The target is a DapH/DapD/GlmU-related protein from Porphyromonas, possibly a single domain of it. Its binding site spans strands and loops, and mixes charged side chains, mostly acidic, with nonpolar ones.

Target sequence: MKLLKIETEDGAVIEYRYKDVEQLKRLLPRSLRIKIGSDVELGNYVLIRENVKIGDGCIIGDDVEICSDVKIGNNVQIGAWCTIMDGVRIKDNAYLSPATDVTGE

The binder is a nanobody of 124 residues.

Starting sequence: QVQLVESGGSLVQPGGSLRLSCAASGRTSILRAVGWFRQAPGKEREFVAAIELRGGITNYADSAKGRFTLSRDNTKNTVYLQMNSLKPDDTAVYYCAARPHAYLSKSPELYDYWGQGTQVTVSS

Backbone model:
């Protein structure tokens, strides 16, 4: 079982325990506008905020935090402990080494 | 083990200024962000402002924008909250908190380390 955390705009934190990503997709409320593609791997203790898209084939490490309005392309690999700030767009095939902070530029 | 200690809380008149300090000690290299929260009697702890320790990016609550300024001194492992144009509604216990992630969360639940708090009172 892995844990996903969601922070809402009003600051509430919601935890989802899940076995696999396809189960997680069914658990997430549609109102959060979180879209996760096919063949995505998520690490444990990932934080995702509202209006996030993760493309197909991505590998997201443990303790990654993905802020609001982030768009992640296909086949992206994000190392553990990375933080992807609000509004960031990550191109297809990108690789982020662990503990990288990506800002809105 | 990380310890946070706030200081600088005081009684001030409306329109006055205070500078709060949050000094970190122990295993401080793991910290990525410091936030300030406040709690008035009978209310829940609310977000005031946060700063990311490597790049210096800041996030301010609407109630703090334009009046409060975060800064840091990495040589002293200390974050400062400069509070200007203080109002009676700013009266609260102010807490600093820290987390090992760069995201400047407004949620107290996402902060791992907390100080004991320092009282700020704004009264005519």
């Amino acid at each position: 079982m892995k844990l996903l955390k969601i922070e809402t705009e009003d600051g509430a934190v919601i935890e989802y325990r899940y076995k696999d990503v396809e189960q997680l997709k069914r658990l997430l409320p549609r109102s959060l506008r979180i879209k996760i593609g096919s063949d995505v791997e998520l690490g444990n203790y990932v934080l995702i905020r509202e209006n996030v898209k993760i493309g197909d084939g991505c590998i997201i490490g443990d303790d990654v935090e993905i802020c609001s309005d982030v768009k992640i392309g296909n086949n992206v690999q994000i190392g553990a402990w990375c933080t992807i700030m609000d509004g960031v767009r990550i191109k297809d095939n990108a690789y982020l080494s662990p503990a990288t902070d990506v800002t809105g530029e | 083990q990380v310890q946070l200690v706030e200081s600088g809380g005081s009684l001030v008149q409306p329109g006055g200024s205070l500078r709060l300090s949050c000094a970190a000690s122990g295993r401080t290299s793991i910290l990525r962000a410091v936030g300030w929260f406040r709690q008035a009697p009978g209310k829940e702890r609310e977000f005031v402002a946060a700063i990311e320790l490597r790049g210096g990016i800041t996030n301010y609550a609407d109630s703090a924008k334009g009046r409060f300024t975060l800064s840091r001194d990495n040589t002293k492992n200390t974050v400062y909250l400069q509070m200007n144009s203080l109002k009676p509604d700013d009266t609260a216990v102010y807490y600093c908190a820290a987390r090992p992630h760069a995201y400047l969360s407004k949620s107290p639940e996402l902060y791992d380390y907390w100080g004991q708090g320092t009282q700020v009172t704004v009264s005519s």

Both chains are numbered sequentially, with no antibody numbering scheme. Every structure and binding outcome here is computed, and none is measured. Each round mutates the template, meaning the best design so far.

## Round 1: position 52

The binder's E52, in CDR2, sits near the target's D101, another negative charge. Weaker or stronger: the binder with E to R at position 52?

Prediction: Neither. The template stays.

R52 only grazes the target's M85 and T103. Elsewhere, the binder's Y103 trades target E7 for M85, and its A102 leaves target T83. Reversing the charge yields no salt bridge, and these losses may offset any relief from repulsion.

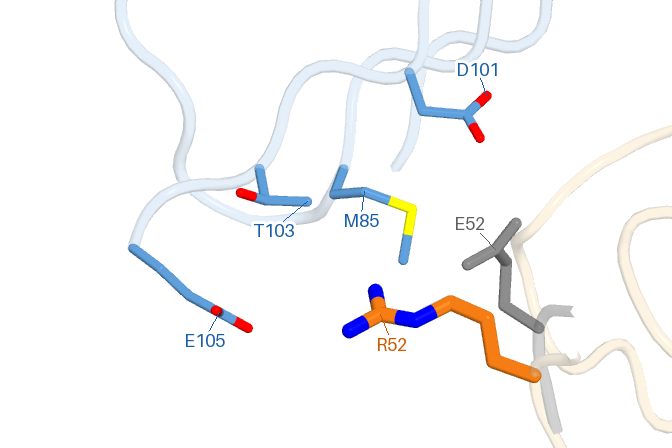
E to R at position 52, with the old side chain gray, the new one orange, and target M85, D101 and T103 blue. Here and below, any dashes link polar atoms that lie close in one sampled model; only those that persist from model to model count as bonds in the text.

## Round 2: position 103

The binder's Y103, in CDR3, hydrogen-bonds to the target's E7 and R49 and lies against both, plus L47 and C67. Where does Y to N at position 103 belong: stronger binder, weaker binder, or no change?

Prediction: Stronger binder. This becomes the template.

N103 keeps both hydrogen bonds and the C67 contact, and adds a bond to target E65. The backbones of binder A102 and K106 now bond to target T83 and E7, respectively. A compact amide, both donor and acceptor, probably suits this charged cluster better than a bulky ring.

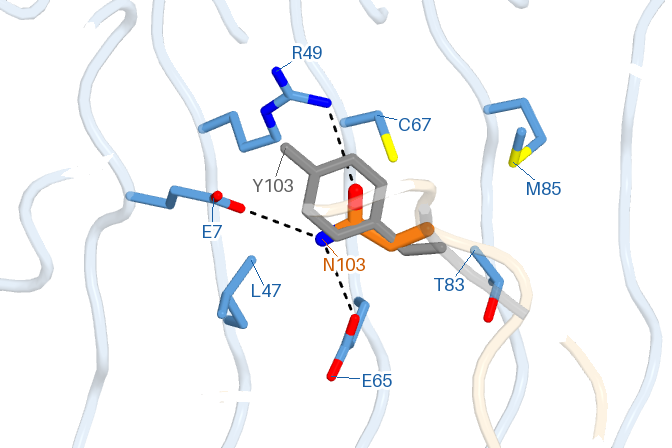
Y to N at position 103, with target E7, R49, E65 and C67.

## Round 3: position 102

The binder's A102, in CDR3, rests against the target's T83 and D101, its backbone bonded to T83. How does the variant with A to T at position 102 bind compared with the template?

Prediction: More weakly, so it is dropped.

T102 still touches target D101 but loses T83 altogether. Threonine branches right beside the backbone, which may stop the loop from settling close.

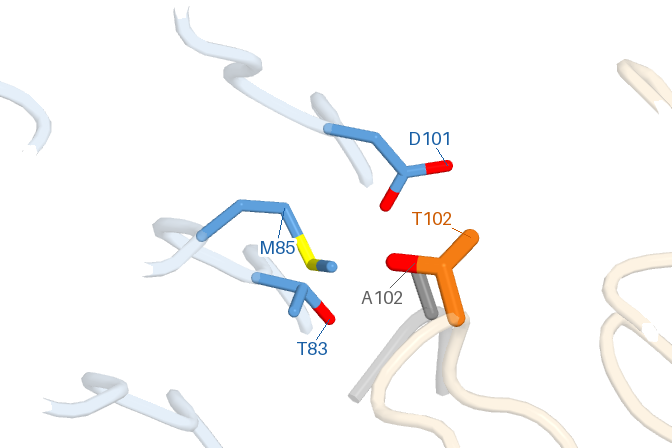
A to T at position 102, with target T83, M85 and D101.

## Round 4: position 99

The binder's R99, in CDR3, forms a salt bridge with the target's E65. Is the binder weaker or stronger with R to T at position 99?

Prediction: Far weaker. R99 stays.

The variant cannot be placed reliably on the target. Threonine is short and neutral, so the missing salt bridge is the likely cause.

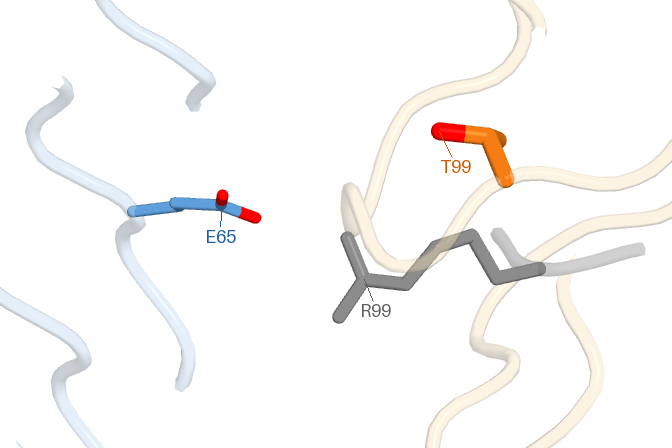
R to T at position 99, with target E65.

## Round 5: position 32

The binder's R32, in CDR1, makes a salt bridge with the target's D101. Which bin takes R to I at position 32: stronger, weaker, or unchanged?

Prediction: A much weaker binder, and the template stands.

No convincing complex emerges. Isoleucine cannot pair with a carboxylate, which suggests that the charge pair helps seat this template.

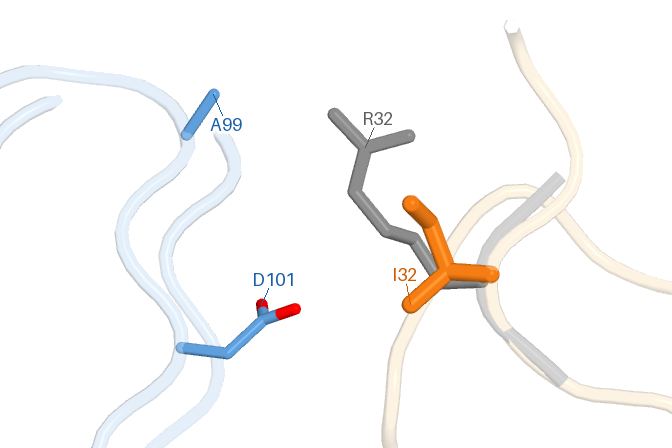
R to I at position 32, overlaid on the template's pose, with target A99 and D101.

## Round 6: position 54

The binder's R54, in CDR2, also forms a salt bridge with target D101. How does binding compare after R to H at position 54?

Prediction: It binds much as the template does, and R54 remains.

H54 makes no lasting contact with the target. This bridge appears dispensable, perhaps because the binder's R32 already pairs with the same aspartate.

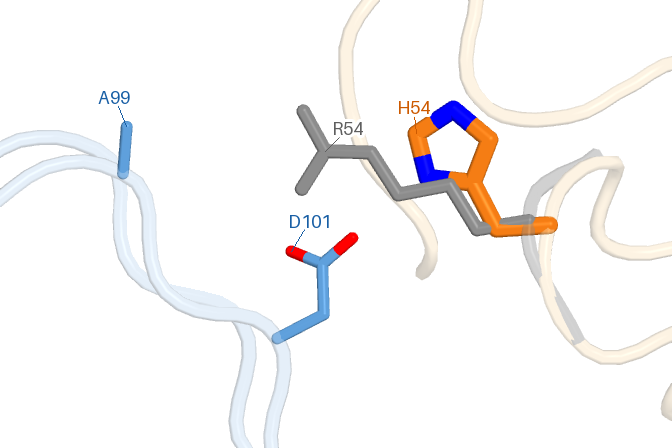
R to H at position 54, with target A99 and D101.

## Round 7: position 104

The binder's L104, in CDR3, just brushes the target's M85. Weaker or stronger with L to N at position 104?

Prediction: Neither, so the template is kept.

N104 lightly touches target R49 and M85, and the hydrogen bond to target T83 passes from the binder's A102 backbone to its H101. With both side chains at the margin, little seems to be at stake.

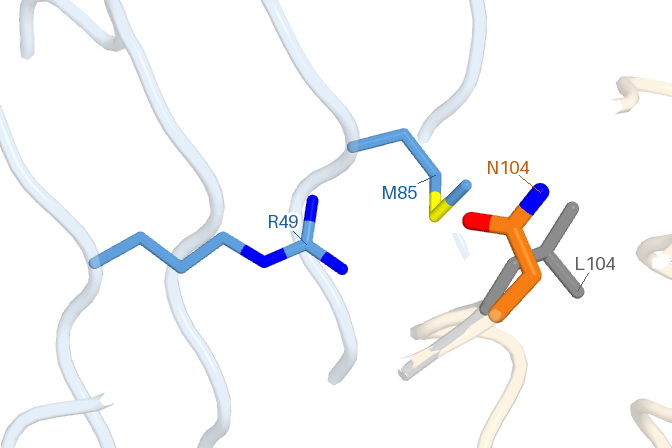
L to N at position 104, with target R49 and M85.

## Round 8: position 32

Return to the binder's R32 and its salt bridge with target D101. Does R to S at position 32 count as stronger, weaker, or no change?

Prediction: Weaker by a wide margin. R32 is retained.

The binder finds no dependable position. A small polar residue fares like the nonpolar isoleucine, pointing to arginine's charge and reach as what matters.

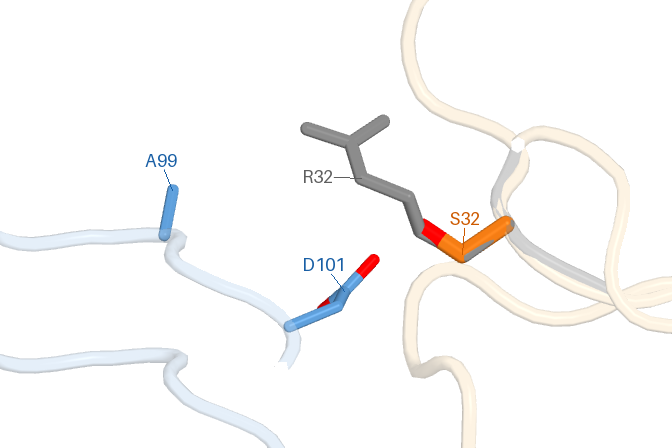
R to S at position 32, overlaid on the template's pose, with target A99 and D101.

## Round 9: position 105

The binder's S105, in CDR3, hydrogen-bonds to the target's E7. How does the variant with S to R at position 105 bind?

Prediction: Far more weakly than the template, which stays.

The complex is too uncertain to yield contacts. Arginine looks like a natural partner for glutamate, but it probably cannot fit where serine does.

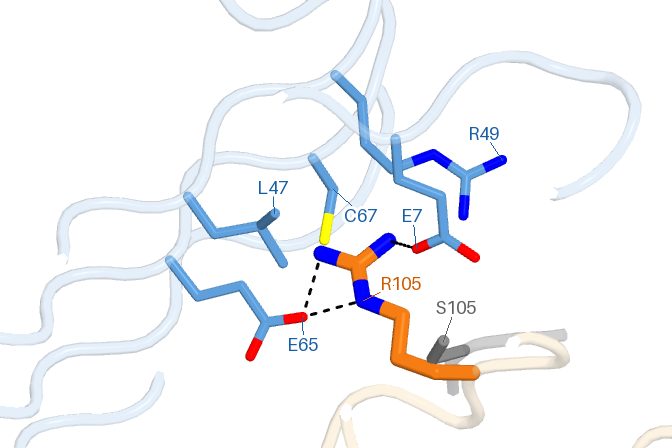
S to R at position 105, with target E7, L47 and R49.

## Round 10: positions 54, 105, 107 and 109

Take R to W at position 54, S to M at 105, S to G at 107 and E to M at 109. In the template, R54 pairs with target D101, both serines bond to target E7, S107 also bonds to the target's G11 backbone, and E109 leans on target V13. Weaker or stronger?

Prediction: Much weaker. None is kept.

No trustworthy arrangement appears. Removing both hydroxyls beside target E7 may contribute, but no mutation can be singled out.

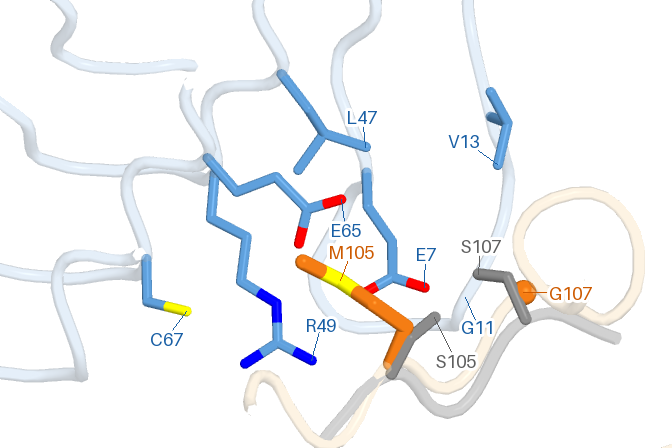
S to M at position 105 and S to G at 107, with target E7, G11 and V13.

## Round 11: positions 54, 103, 105 and 109

Now take R to K at position 54, N to Y at 103, S to Y at 105 and E to D at 109. The old residues meet, in order, the target's D101, its E7, R49 and E65 cluster, E7 again, and V13. Stronger binder, weaker binder, or no change?

Prediction: A far weaker binder, which is set aside.

Its placement is unresolved. Two rings might crowd the region around target E7, though the effects cannot be separated.

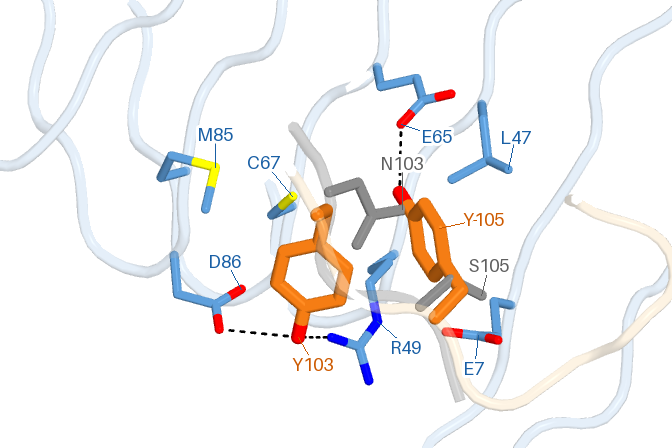
N to Y at position 103 and S to Y at 105, with target E7, R49 and E65.

## Round 12: positions 99, 105, 106 and 110

The mutations are R to F at position 99, S to T at 105, K to I at 106 and L to T at 110. The binder's R99 pairs with target E65, its S105 and K106 backbone bond to target E7, and its L110 covers target V13 and L47. How does this variant compare?

Prediction: It binds much more weakly, and the template holds.

No reliable complex forms. Losing R99 could suffice, judging by round 4, but the other mutations may contribute.

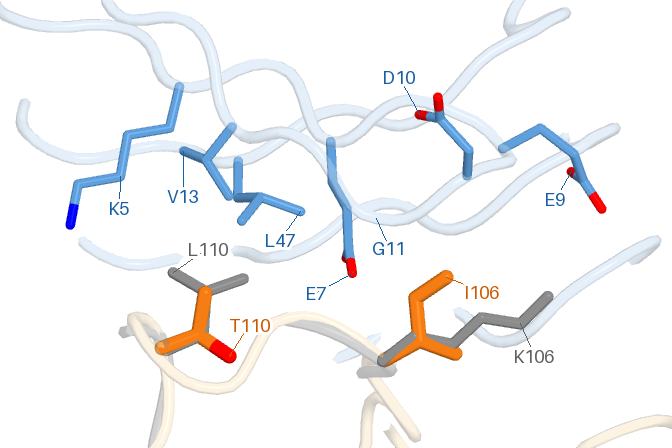
L to T at position 110 and K to I at 106, overlaid on the template's pose, with target E7, V13 and L47.

## Round 13: position 52

The binder's E52 still faces the negative charge of target D101. Weaker or stronger: the binder with E to M at position 52?

Prediction: Stronger. The template now carries M52 and N103.

M52 lies against target D101 and T103. The binder's H101 gains a hydrogen bond to target E65, while its R54 loses the bridge to target D101. Arginine also removed the repulsion, without benefit, so methionine's closer packing probably makes the difference.

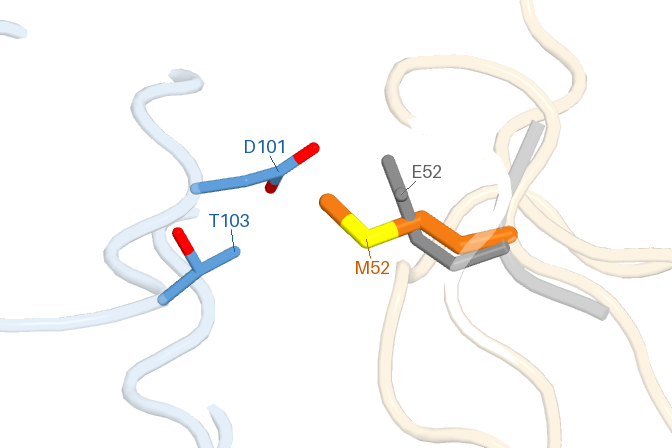
E to M at position 52, with target D101 and T103.

## Round 14: position 100

The binder's P100, in CDR3, sits against the target's W81. Where does P to N at position 100 fall: stronger, weaker, or no change?

Prediction: No appreciable change. P100 stays.

N100 rests on the same tryptophan, so the contact apparently does not require proline's rigid ring.

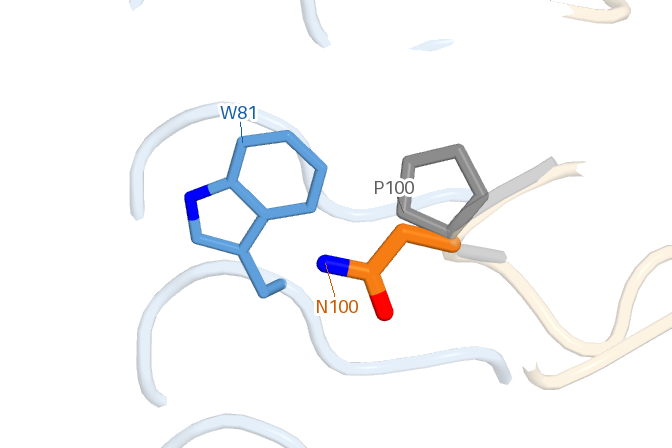
P to N at position 100, with target W81.

## Round 15: position 102

The binder's A102 still touches target T83 and D101, with a backbone bond to T83. How does the variant with A to V at position 102 bind?

Prediction: Far more weakly than the template, so it is discarded.

V102 touches target T83, M85 and D101, but the backbone bond disappears. The binder's M52 also loses target D101, and its I57 loses target T103. Valine branches as threonine does, strengthening the inference that this spot is cramped.

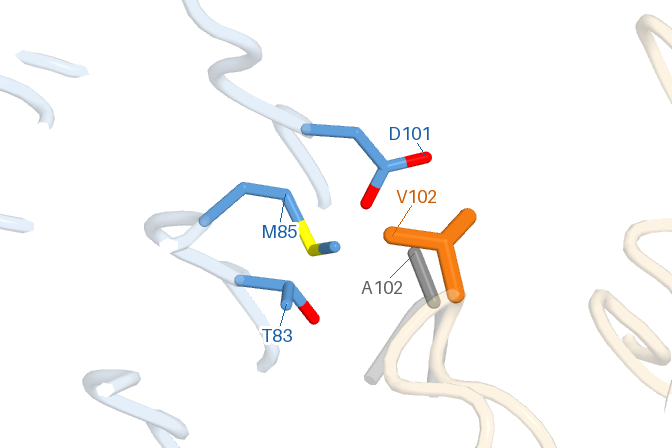
A to V at position 102, with target T83, M85 and D101.

## Round 16: positions 99, 103, 105 and 110

Consider R to N at position 99, N to R at 103, S to G at 105 and L to E at 110. Between them, the first three old residues bond to the target's E7, R49 and E65, while the leucine touches its E7, V13 and L47. Weaker or stronger?

Prediction: Far weaker. The template is unchanged.

The binder has no clear seat. Losing a salt bridge and putting charge on a nonpolar patch are both plausible causes, and neither is isolated here.

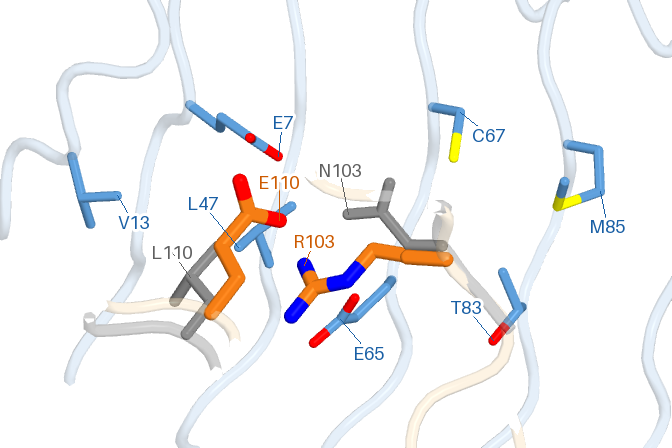
N to R at position 103 and L to E at 110, overlaid on the template's pose, with target E7, V13, L47 and E65.

## Round 17: positions 33, 102, 103 and 112

Take A to S at position 33, A to S at 102, N to Y at 103 and D to N at 112. The binder's A33 and D112 make no stable target contact. Its A102 meets target T83 and D101, and its N103 bonds to target E7, R49 and E65. Stronger, weaker, or no change?

Prediction: A much weaker binder, and nothing carries forward.

S33 and N112 remain unengaged, and S102 bonds to target D101 but leaves T83. Y103 touches target R49, C67 and M85 without hydrogen bonds, and the binder's R99 nears the like-charged target R49. Undoing round 2 is a likely contributor, though unproven.

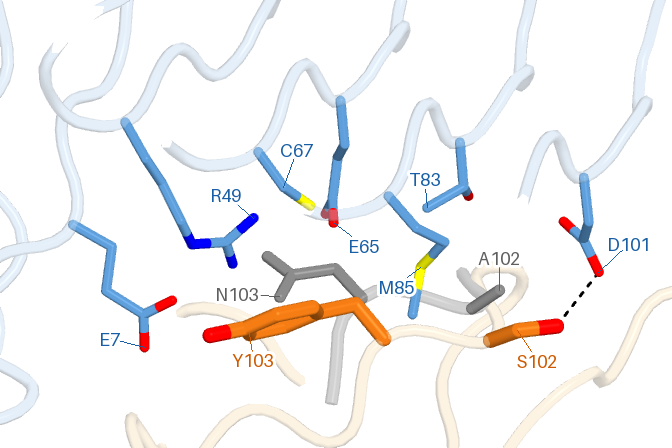
N to Y at position 103 and A to S at 102, with target R49, C67, M85 and D101.

## Round 18: positions 29, 102, 104 and 107

Take S to D at position 29, A to S at 102, L to P at 104 and S to A at 107. The binder's S29, in CDR1, has no stable target contact. Its A102 meets target T83 and D101, its L104 grazes target M85, and its S107 bonds to target E7 and G11. How does this variant bind?

Prediction: More tightly than the template, which it replaces.

D29 stays unengaged. S102 touches target T83 and hydrogen-bonds to D101, P104 settles against target M85, and A107 lies against target E7 and G11. The binder's M52 gains target M85, while its H101 loses the bond to target E65. Closer packing may outweigh the lost hydrogen bonds, but the credit belongs to the set.

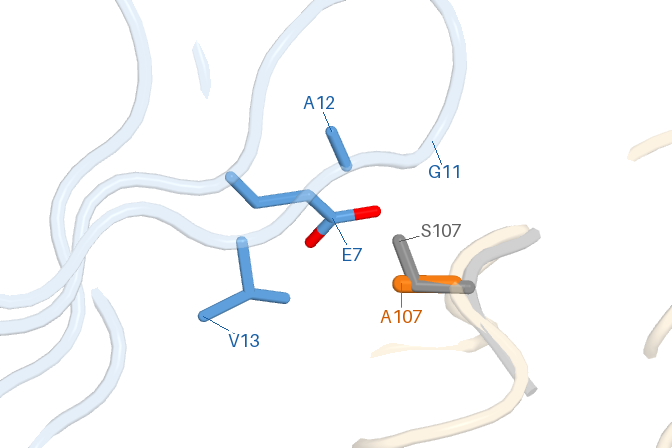
S to A at position 107, with target E7, G11, A12 and V13.

## What the predictions favor

The round 18 design is the best overall, predicted to bind far better than the start. It carries D29, M52, S102, N103, P104 and A107.

Final sequence: QVQLVESGGSLVQPGGSLRLSCAASGRTDILRAVGWFRQAPGKEREFVAAIMLRGGITNYADSAKGRFTLSRDNTKNTVYLQMNSLKPDDTAVYYCAARPHSNPSKAPELYDYWGQGTQVTVSS

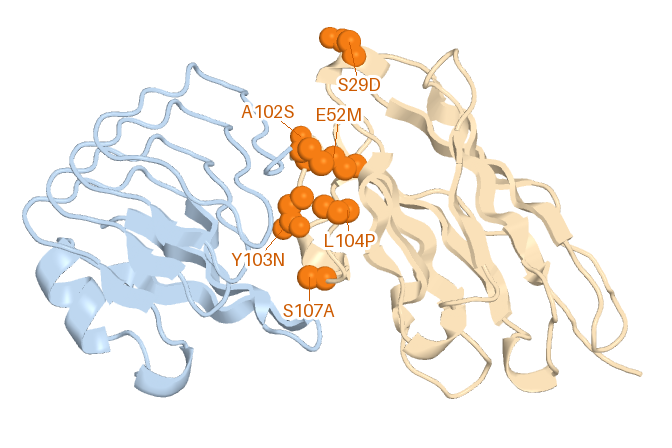
The whole final complex, with the target pale blue, the binder pale orange, and side chains that differ from the start as orange spheres.

CDR3 carries most of the modelled interface. The predictions favor arginine at binder position 99, opposite target E65, and asparagine at 103, between target E7 and E65. They favor a small unbranched residue at 102 and serine at 105. Position 107 can do without its hydroxyl, at least alongside the other round 18 mutations.

Packing surrounds this polar center. The binder's M52, I57 and P104 meet target M85, its P100 and H101 meet target W81, and its L110 covers target V13 and L47. Methionine is favored over either charge tried at 52, while 54, 100 and 104 each tolerate the single mutation tested. Arginine at 32 is worth keeping: both replacements are predicted to be very costly in an earlier template, although it is not among the final contacts.

The predictions argue against removing the arginines at 32 and 99, and against branching at 102, an aromatic ring at 103 or bulk at 105.